Student: What is the starting design, and how does it sit?

Tutor: It is a nanobody against a bacterial RNA-binding protein. Residues are numbered sequentially along each chain.

The target: MRVDLLLKRLCILKSRTLAREACDRGKVFLNDKPARGSATVRSGDTIRLELGPRTLEIKTLMIPQGAVAKKNAPDYYDVIRDEREELD

The starting nanobody: QVQLQESGGGLVQAGGSLRLSCAASGTDFSRTAVGWYRQAPGKEREFVATINRNGYTDYADSVKGRFTISRDNAKNTVYLQMNSLKPEDTAVYYCAVYEFSRSSSGGPKPYWGQGTQVTVSS

Structure prediction before any mutation:
Amino acid sequence: MRVDLLLKRLCILKSRTLAREACDRGKVFLNDKPARGSATVRSGDTIRLELGPRTLEIKTLMIPQGAVAKKNAPDYYDVIRDEREELD
Amino acid sequence: QVQLQESGGGLVQAGGSLRLSCAASGTDFSRTAVGWYRQAPGKEREFVATINRNGYTDYADSVKGRFTISRDNAKNTVYLQMNSLKPEDTAVYYCAVYEFSRSSSGGPKPYWGQGTQVTVSS
Repeated sequence: MRVDLLLKRLCILKSRTLAREACDRGKVFLNDKPARGSATVRSGDTIRLELGPRTLEIKTLMIPQGAVAKKNAPDYYDVIRDEREELD
Repeated sequence: QVQLQESGGGLVQAGGSLRLSCAASGTDFSRTAVGWYRQAPGKEREFVATINRNGYTDYADSVKGRFTISRDNAKNTVYLQMNSLKPEDTAVYYCAVYEFSRSSSGGPKPYWGQGTQVTVSS
């Protein structure tokens, strides 16, 4: 599955357009390598997002076959780290 | 209610083989993706293998060429054939399934089995 679609389906980013833009700006890493929105994500892959003050790193468990409710989306991955810089 | 039962675990010498089974009730595996996962004591859960409803398979790099996932829709069962077993394959093995609910309450909810112990001695 494309990484930009996965980030949208798992409710990590609000839209596929935002996910693709984050990839294009070098803010999304698949197995520690910068990823285009079209990169293929597999089960067991690690995705890191550098979103302003937030760094989110997840490990995929399941690749969704369709839309996933927000309440169920966290069941599809493990959070490796979720760090936030404090802002004034 | 979805229920999953793993079987086929046990103690085996390095280089040996085991076949794990995951039988389901309360769901139709032909409409689901099914995966195998494992967890050793003090370690994070690790993805092992998956098979989608169309029969496409994927494997963790650590098991490629040694493990084979397969599906028997008539028996509502998924198998994991594990060959050339190594001590690092020692873990509790879980099957997991996710399916689309016919309810309007939300998208698919994953279900997990109870696990089966695999121990590979050197």

The structures are computer models, so every effect on binding is a prediction, not a measurement.

The nanobody's Asp58 and Asp61 form salt bridges with target Arg42, and its Arg45 pairs with target Asp78. Framework residues Tyr37, Phe47 and Trp112 rest against target Leu61, Ser43 and Met62, respectively. CDR3 covers target Met62, Gln65 and a helix carrying Asn72, Asp75 and Tyr76. This design is our first parent.

Student: Does p.Ala33Gly with p.Lys109Ser improve binding?

Tutor: No, a large regression is predicted, with no reliable pose. In the parent, CDR1's Ala33 only grazes target Gln65, and CDR3's Lys109 grazes target Asn72. Such light contacts don't explain the result.

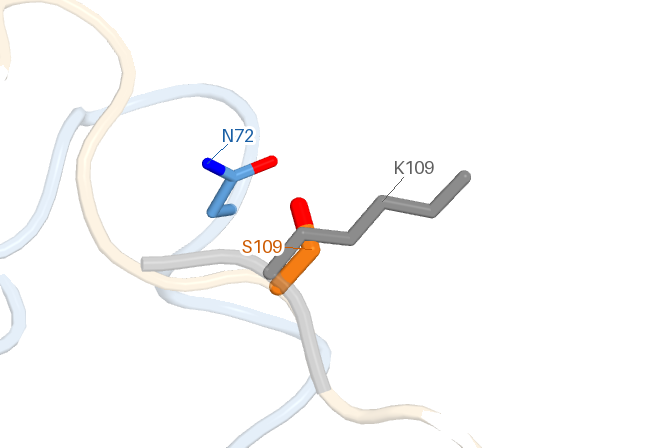
p.Lys109Ser near target Asn72, overlaid on the parent's pose, with the old side chain gray, the new orange and target residues blue. Dashes in these pictures mark polar contacts in a single prediction; the discussion ignores those that don't recur across predictions.

Student: Any binding penalty from p.Asn52Leu with p.Lys109Ser?

Tutor: Yes, a predicted penalty. CDR2's Asn52 only brushes target Gln65 in the parent. The mutant trades that amide for a hydrophobic side chain and shortens 109, but has no dependable placement to show why it suffers.

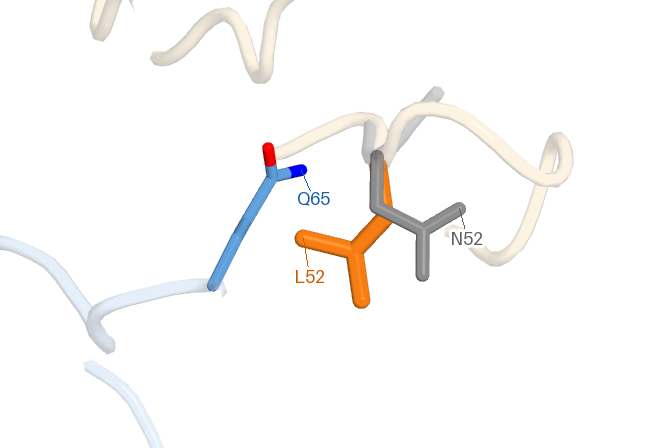
p.Asn52Leu near target Gln65, overlaid on the parent's pose.

Student: Summarise the consequence of p.Ala33Leu with p.Tyr98Phe.

Tutor: Greatly reduced predicted binding, and an uncertain pose. CDR3's Tyr98 lies against target Met62, Gln65 and Tyr76 and hydrogen-bonds to the target backbone at Ile63. Phenylalanine lacks the hydroxyl that presumably makes this bond, though leucine's bulk at 33 could also matter.

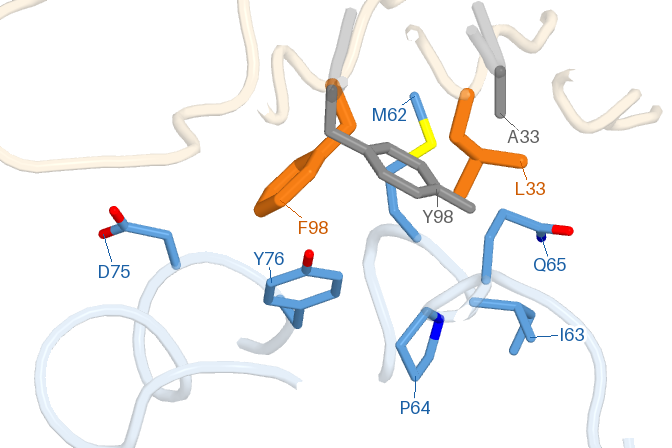
p.Tyr98Phe and p.Ala33Leu with target Met62, Ile63, Gln65 and Tyr76.

Student: Is binding better after p.Gly107Ser with p.Pro108Glu?

Tutor: No, it is predicted to be much worse, with no settled pose. Both original CDR3 residues make backbone hydrogen bonds to target Asn72, and Pro108 also to target Tyr76. Glycine's freedom and proline's rigidity may shape that turn.

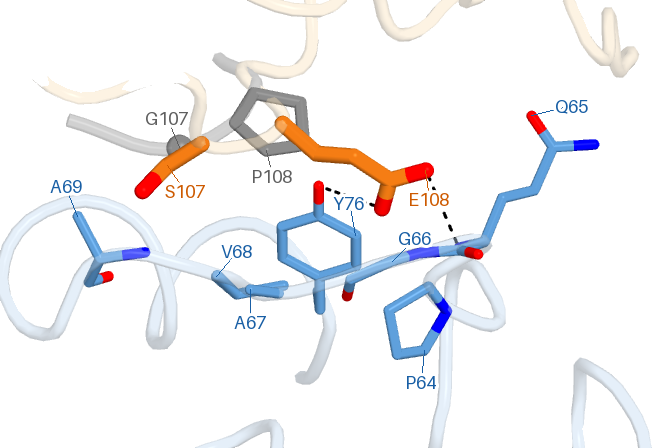
p.Pro108Glu and p.Gly107Ser with target Ala67, Val68 and Tyr76.

Student: Would p.Ala33Asp with p.Pro110Ala tighten or loosen the grip?

Tutor: Tighten it greatly, in the model, so this mutant becomes the parent. Pro110 lies against target Met62, Asp75 and Tyr76. Ala110 keeps the Asp75 contact and adds a backbone hydrogen bond to it, plausibly because alanine has the backbone NH that proline lacks. Asp33 now rests on target Met62.

Elsewhere, the nanobody's Glu44 gains a salt bridge with target Lys59, its Thr50 meets target Met62, and its Tyr98 switches its backbone partner from target Ile63 to Asp75. Phe100 leaves target Gln65, and Pro108 loses its bond to target Asn72. Neither change can take sole credit.

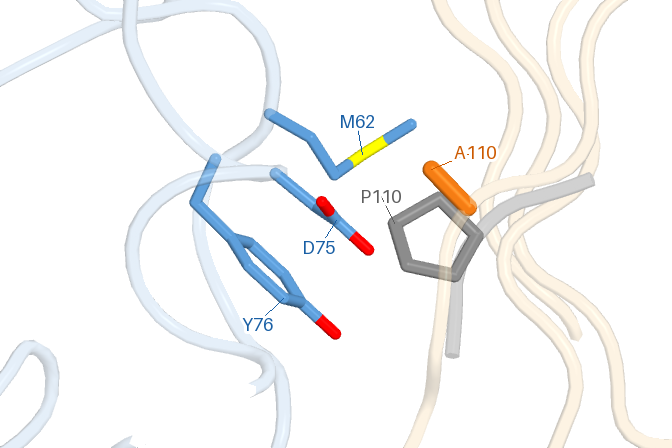
p.Pro110Ala with target Met62, Asp75 and Tyr76.

Student: Is p.Tyr98Arg with p.Pro108Tyr an improvement?

Tutor: No, a steep predicted regression, without a credible pose. The parent's Tyr98 nestles against target Met62, Asp75 and Tyr76, which may suit a ring better than a flexible charged chain. Pro108 now makes only light contacts, but replacing it could reshape CDR3.

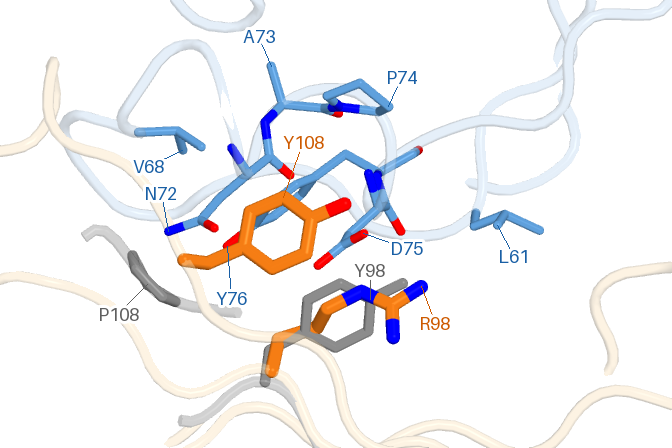
p.Pro108Tyr and p.Tyr98Arg near target Asn72, Asp75 and Tyr76, overlaid on the parent's pose.

Student: Is there a penalty from p.Arg53Asn with p.Tyr98Val?

Tutor: Yes, a heavy one is expected, and the placement is unreliable. CDR2's Arg53 merely skims target Gln65. Valine at 98 is probably too short to replace tyrosine's packing, and its side chain cannot hydrogen-bond.

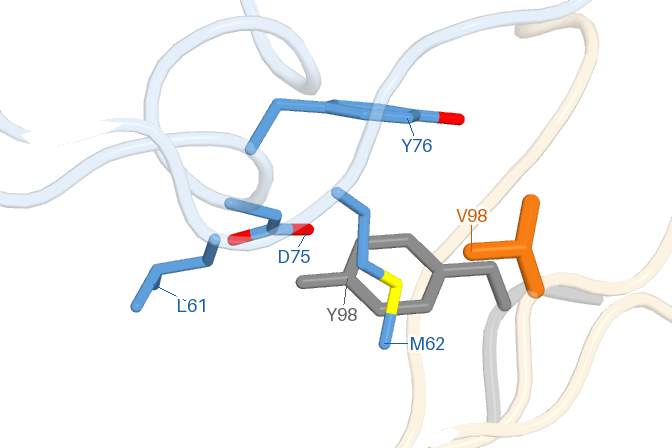
p.Tyr98Val with target Leu61, Met62, Asp75 and Tyr76.

Student: Sum up p.Val34Phe with p.Asp58Glu.

Tutor: Sharply reduced binding is predicted, with no clear pose. Glutamate keeps Asp58's charge, but its extra length might misalign the salt bridge with target Arg42. Val34 hardly reaches target Met62, and phenylalanine there might crowd the nanobody's own fold.

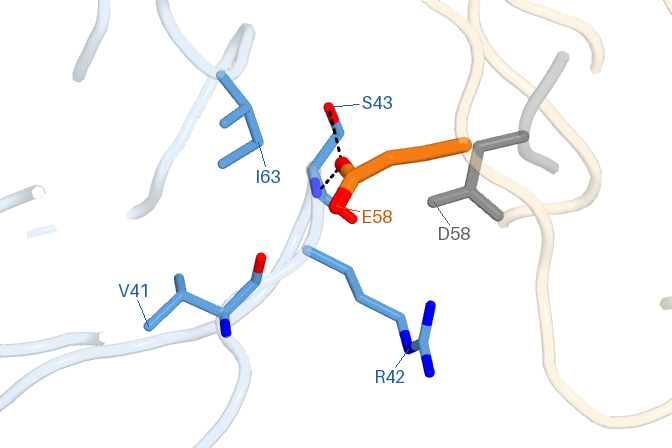
p.Asp58Glu with target Arg42 and Ser43.

Student: Is binding better after p.Tyr98Trp with p.Lys109Gln, or not?

Tutor: Not better; it is predicted to be about unchanged, so the parent stays. Trp98 keeps tyrosine's packing and the hydrogen bond to target Asp75's backbone, and also reaches target Leu61. Another ring with a hydrogen-bond donor apparently fits. Gln109, like lysine, just brushes target Asn72 and Asp75.

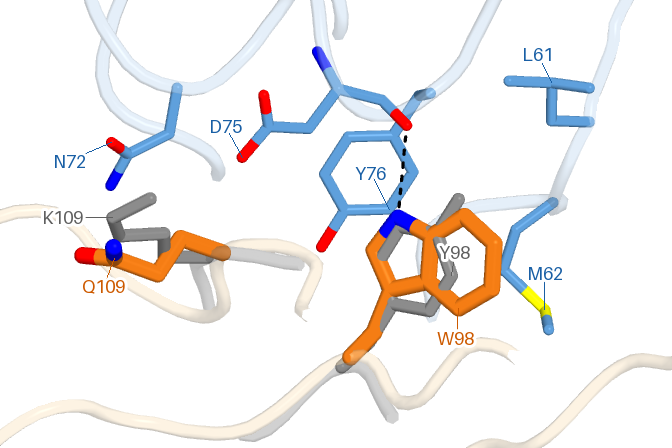
p.Tyr98Trp and p.Lys109Gln with target Leu61, Met62, Asn72, Asp75 and Tyr76.

Student: Would p.Thr50Pro with p.Tyr98Arg tighten or loosen the hold?

Tutor: Loosen it considerably, by prediction, leaving no trustworthy pose. Arginine again removes the ring at 98. CDR2's Thr50 touches target Met62 in the parent, and proline could distort the backbone there.

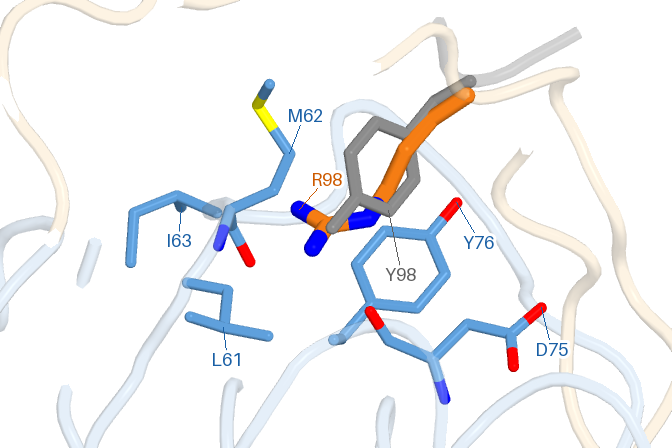
p.Tyr98Arg near target Met62, Asp75 and Tyr76, overlaid on the parent's pose.

Student: Does p.Asn52Arg with p.Tyr98Lys improve things?

Tutor: No, the model gives a major regression and no firm placement. Lysine might seem a partner for target Asp75, but Tyr98 bonds to that residue's backbone, and a positive charge seems no substitute for the ring. Arg52 also adds bulk and charge near target Gln65.

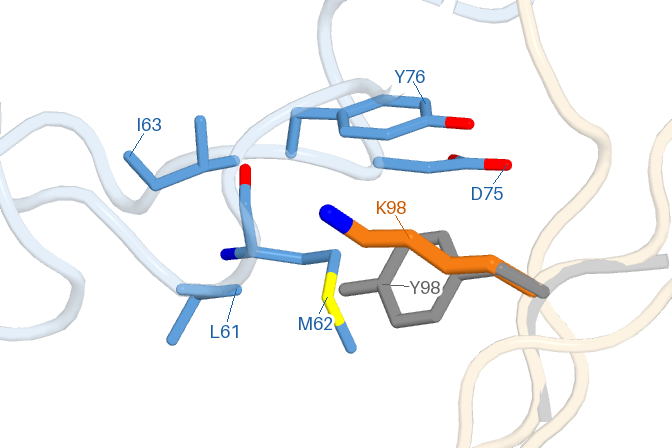
p.Tyr98Lys near target Met62, Asp75 and Tyr76, overlaid on the parent's pose.

Student: Any cost to p.Tyr59Glu with p.Tyr98Ala?

Tutor: Yes, a large predicted cost, with the pose in doubt. Alanine probably leaves a gap against target Met62 and Tyr76. CDR2's Tyr59 bonds to target Arg42 through its backbone, so a negative side chain there need not help.

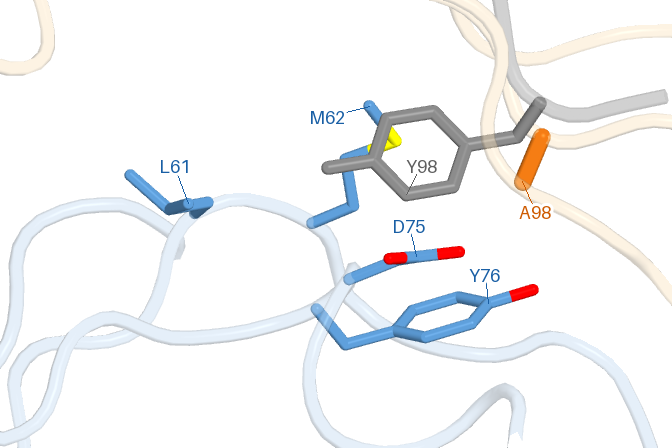
p.Tyr98Ala with target Leu61, Met62, Asp75 and Tyr76.

Student: What is the consequence of p.Ser105Gly with p.Lys109Ser?

Tutor: Essentially unaltered predicted binding, and the parent is kept. Ser105 has no lasting target contact, while Gly105 grazes target Ala69 and Lys71. Ser109 sits more closely against target Asn72 than lysine does, with no evident net benefit.

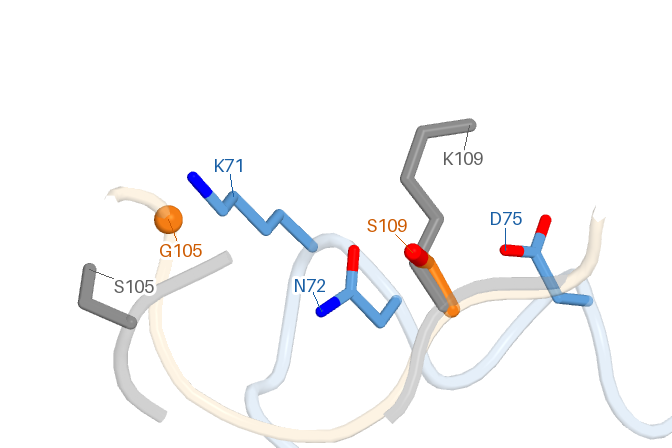
p.Lys109Ser and p.Ser105Gly with target Lys71, Asn72 and Asp75.

Student: Is binding better after p.Asp33Lys with p.Lys109Glu?

Tutor: No, far worse in the model, with no convincing pose. Both changes reverse a charge. Lysine may be too long for Asp33's place against target Met62, and Glu109 could repel target Asp75.

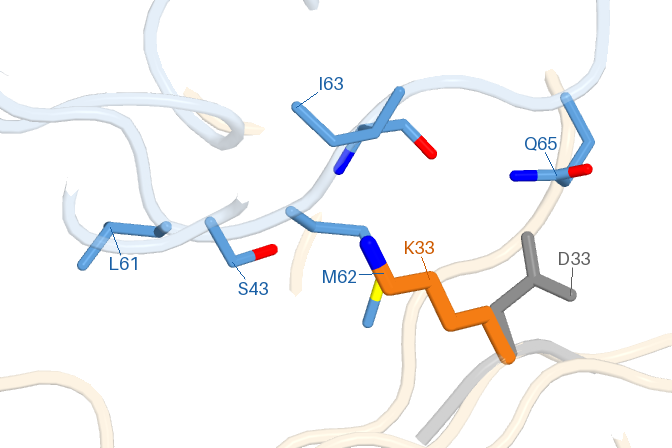
p.Asp33Lys near target Met62 and Gln65, overlaid on the parent's pose.

Student: Tighter or looser with p.Val34Pro and p.Arg53Lys?

Tutor: Much looser, it is predicted, and the placement is unresolved. Val34 and Arg53 only skim target Met62 and Gln65, respectively, so contacts explain little. Proline may disturb the backbone next to the nanobody's Asp33.

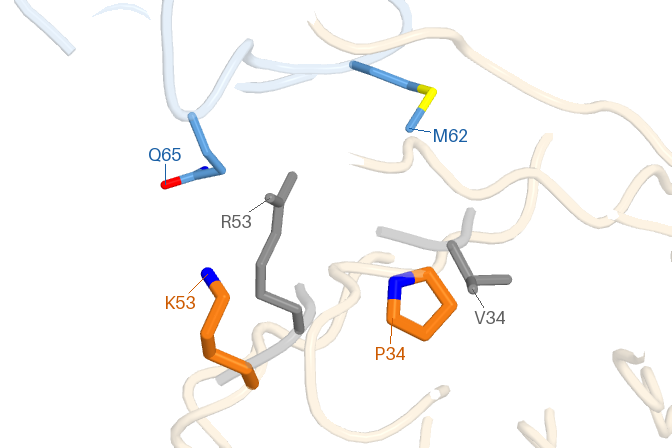
p.Arg53Lys and p.Val34Pro with target Met62 and Gln65.

Student: Does p.Asn52Thr with p.Ala110Pro represent an improvement?

Tutor: No, a large predicted regression. Thr52 brushes target Gln65 just as asparagine does. The restored Pro110 still touches target Asp75 but loses the backbone hydrogen bond, and the nanobody's Tyr98 stops packing against that residue. This suggests the NH at 110 matters, although the changes come paired.

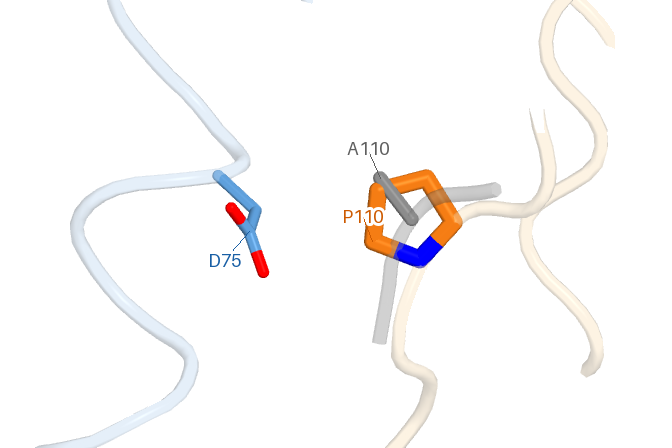
p.Ala110Pro with target Asp75.

Student: Any penalty from p.Asp58Gly with p.Gly106Asp?

Tutor: Yes, a severe predicted penalty, and the nanobody shifts position. Gly58 gives up the salt bridge with target Arg42, and neighboring Tyr59 loses its bond there too. Gly106 pairs backbone to backbone with target Ala69, whereas Asp106 only grazes target Leu61. Two separate anchors seem to go at once.

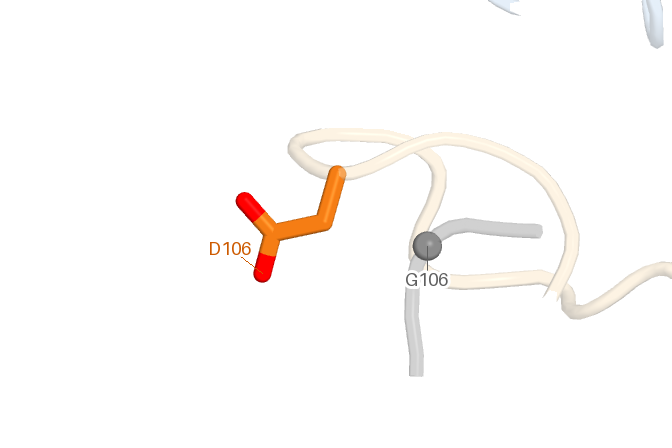
p.Gly106Asp, with the parent overlaid on the mutant's pose and no target residue close enough to draw.

Student: Summarise p.Asn52Leu with p.Lys109Ser on the current parent.

Tutor: Enhanced predicted binding, and both changes are kept. Leu52 settles against target Gln65, which asparagine only brushes, perhaps by covering its hydrocarbon portion. Ser109, like lysine, stays in light contact with target Asn72 and Asp75, while the nanobody's Thr50 leaves target Met62.

Leucine is the likelier contributor, but it isn't isolated. The same pair fares worse on the starting design, so its value appears to depend on Asp33, Ala110 or both.

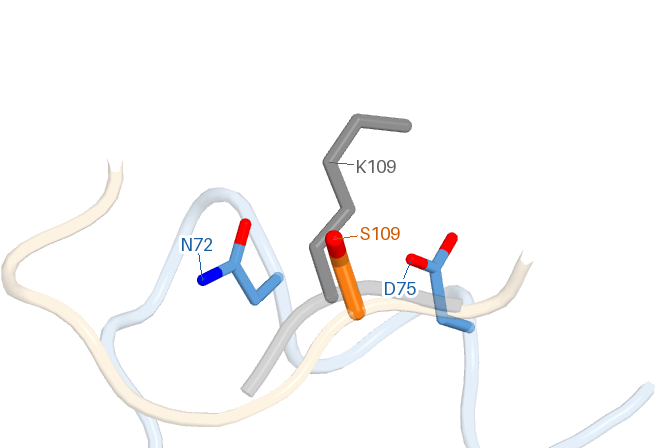
p.Lys109Ser with target Asn72 and Asp75.

Student: Which design is best overall?

Tutor: That one, carrying p.Ala33Asp, p.Asn52Leu, p.Lys109Ser and p.Pro110Ala. It is predicted to bind far better than the start, with a confidently modelled interface.

Its sequence: QVQLQESGGGLVQAGGSLRLSCAASGTDFSRTDVGWYRQAPGKEREFVATILRNGYTDYADSVKGRFTISRDNAKNTVYLQMNSLKPEDTAVYYCAVYEFSRSSSGGPSAYWGQGTQVTVSS

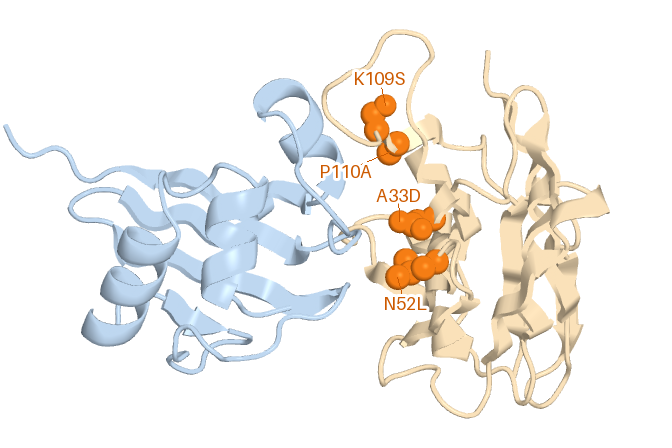
The final complex, target pale blue and nanobody pale orange, with side chains that differ from the start as orange spheres.

Student: So what does this target want from a binder?

Tutor: The predictions favor a ring with a hydrogen-bond donor at nanobody position 98, tyrosine or tryptophan, against target Met62, Asp75 and Tyr76. They favor alanine at 110, whose backbone can bond to target Asp75, together with Asp33 against target Met62. In that setting, leucine suits 52, beside target Gln65, and 109 accepts serine or glutamine.

The best design also keeps Gly106, Gly107 and Pro108 for backbone bonds to target Ala69, Asn72 and Tyr76, and aromatic Tyr37 and Phe47 against target Leu61 and Ser43. Complementary charges complete it: Asp58 and Asp61 for target Arg42, Glu44 for target Lys59, and Arg45 for target Asp78.

Since every change is paired, the warnings are tentative. The predictions disfavor small or positively charged residues at 98, proline at 34, 50 or 110, replacing Asp58 or Val34, and altering the turn from 106 to 108.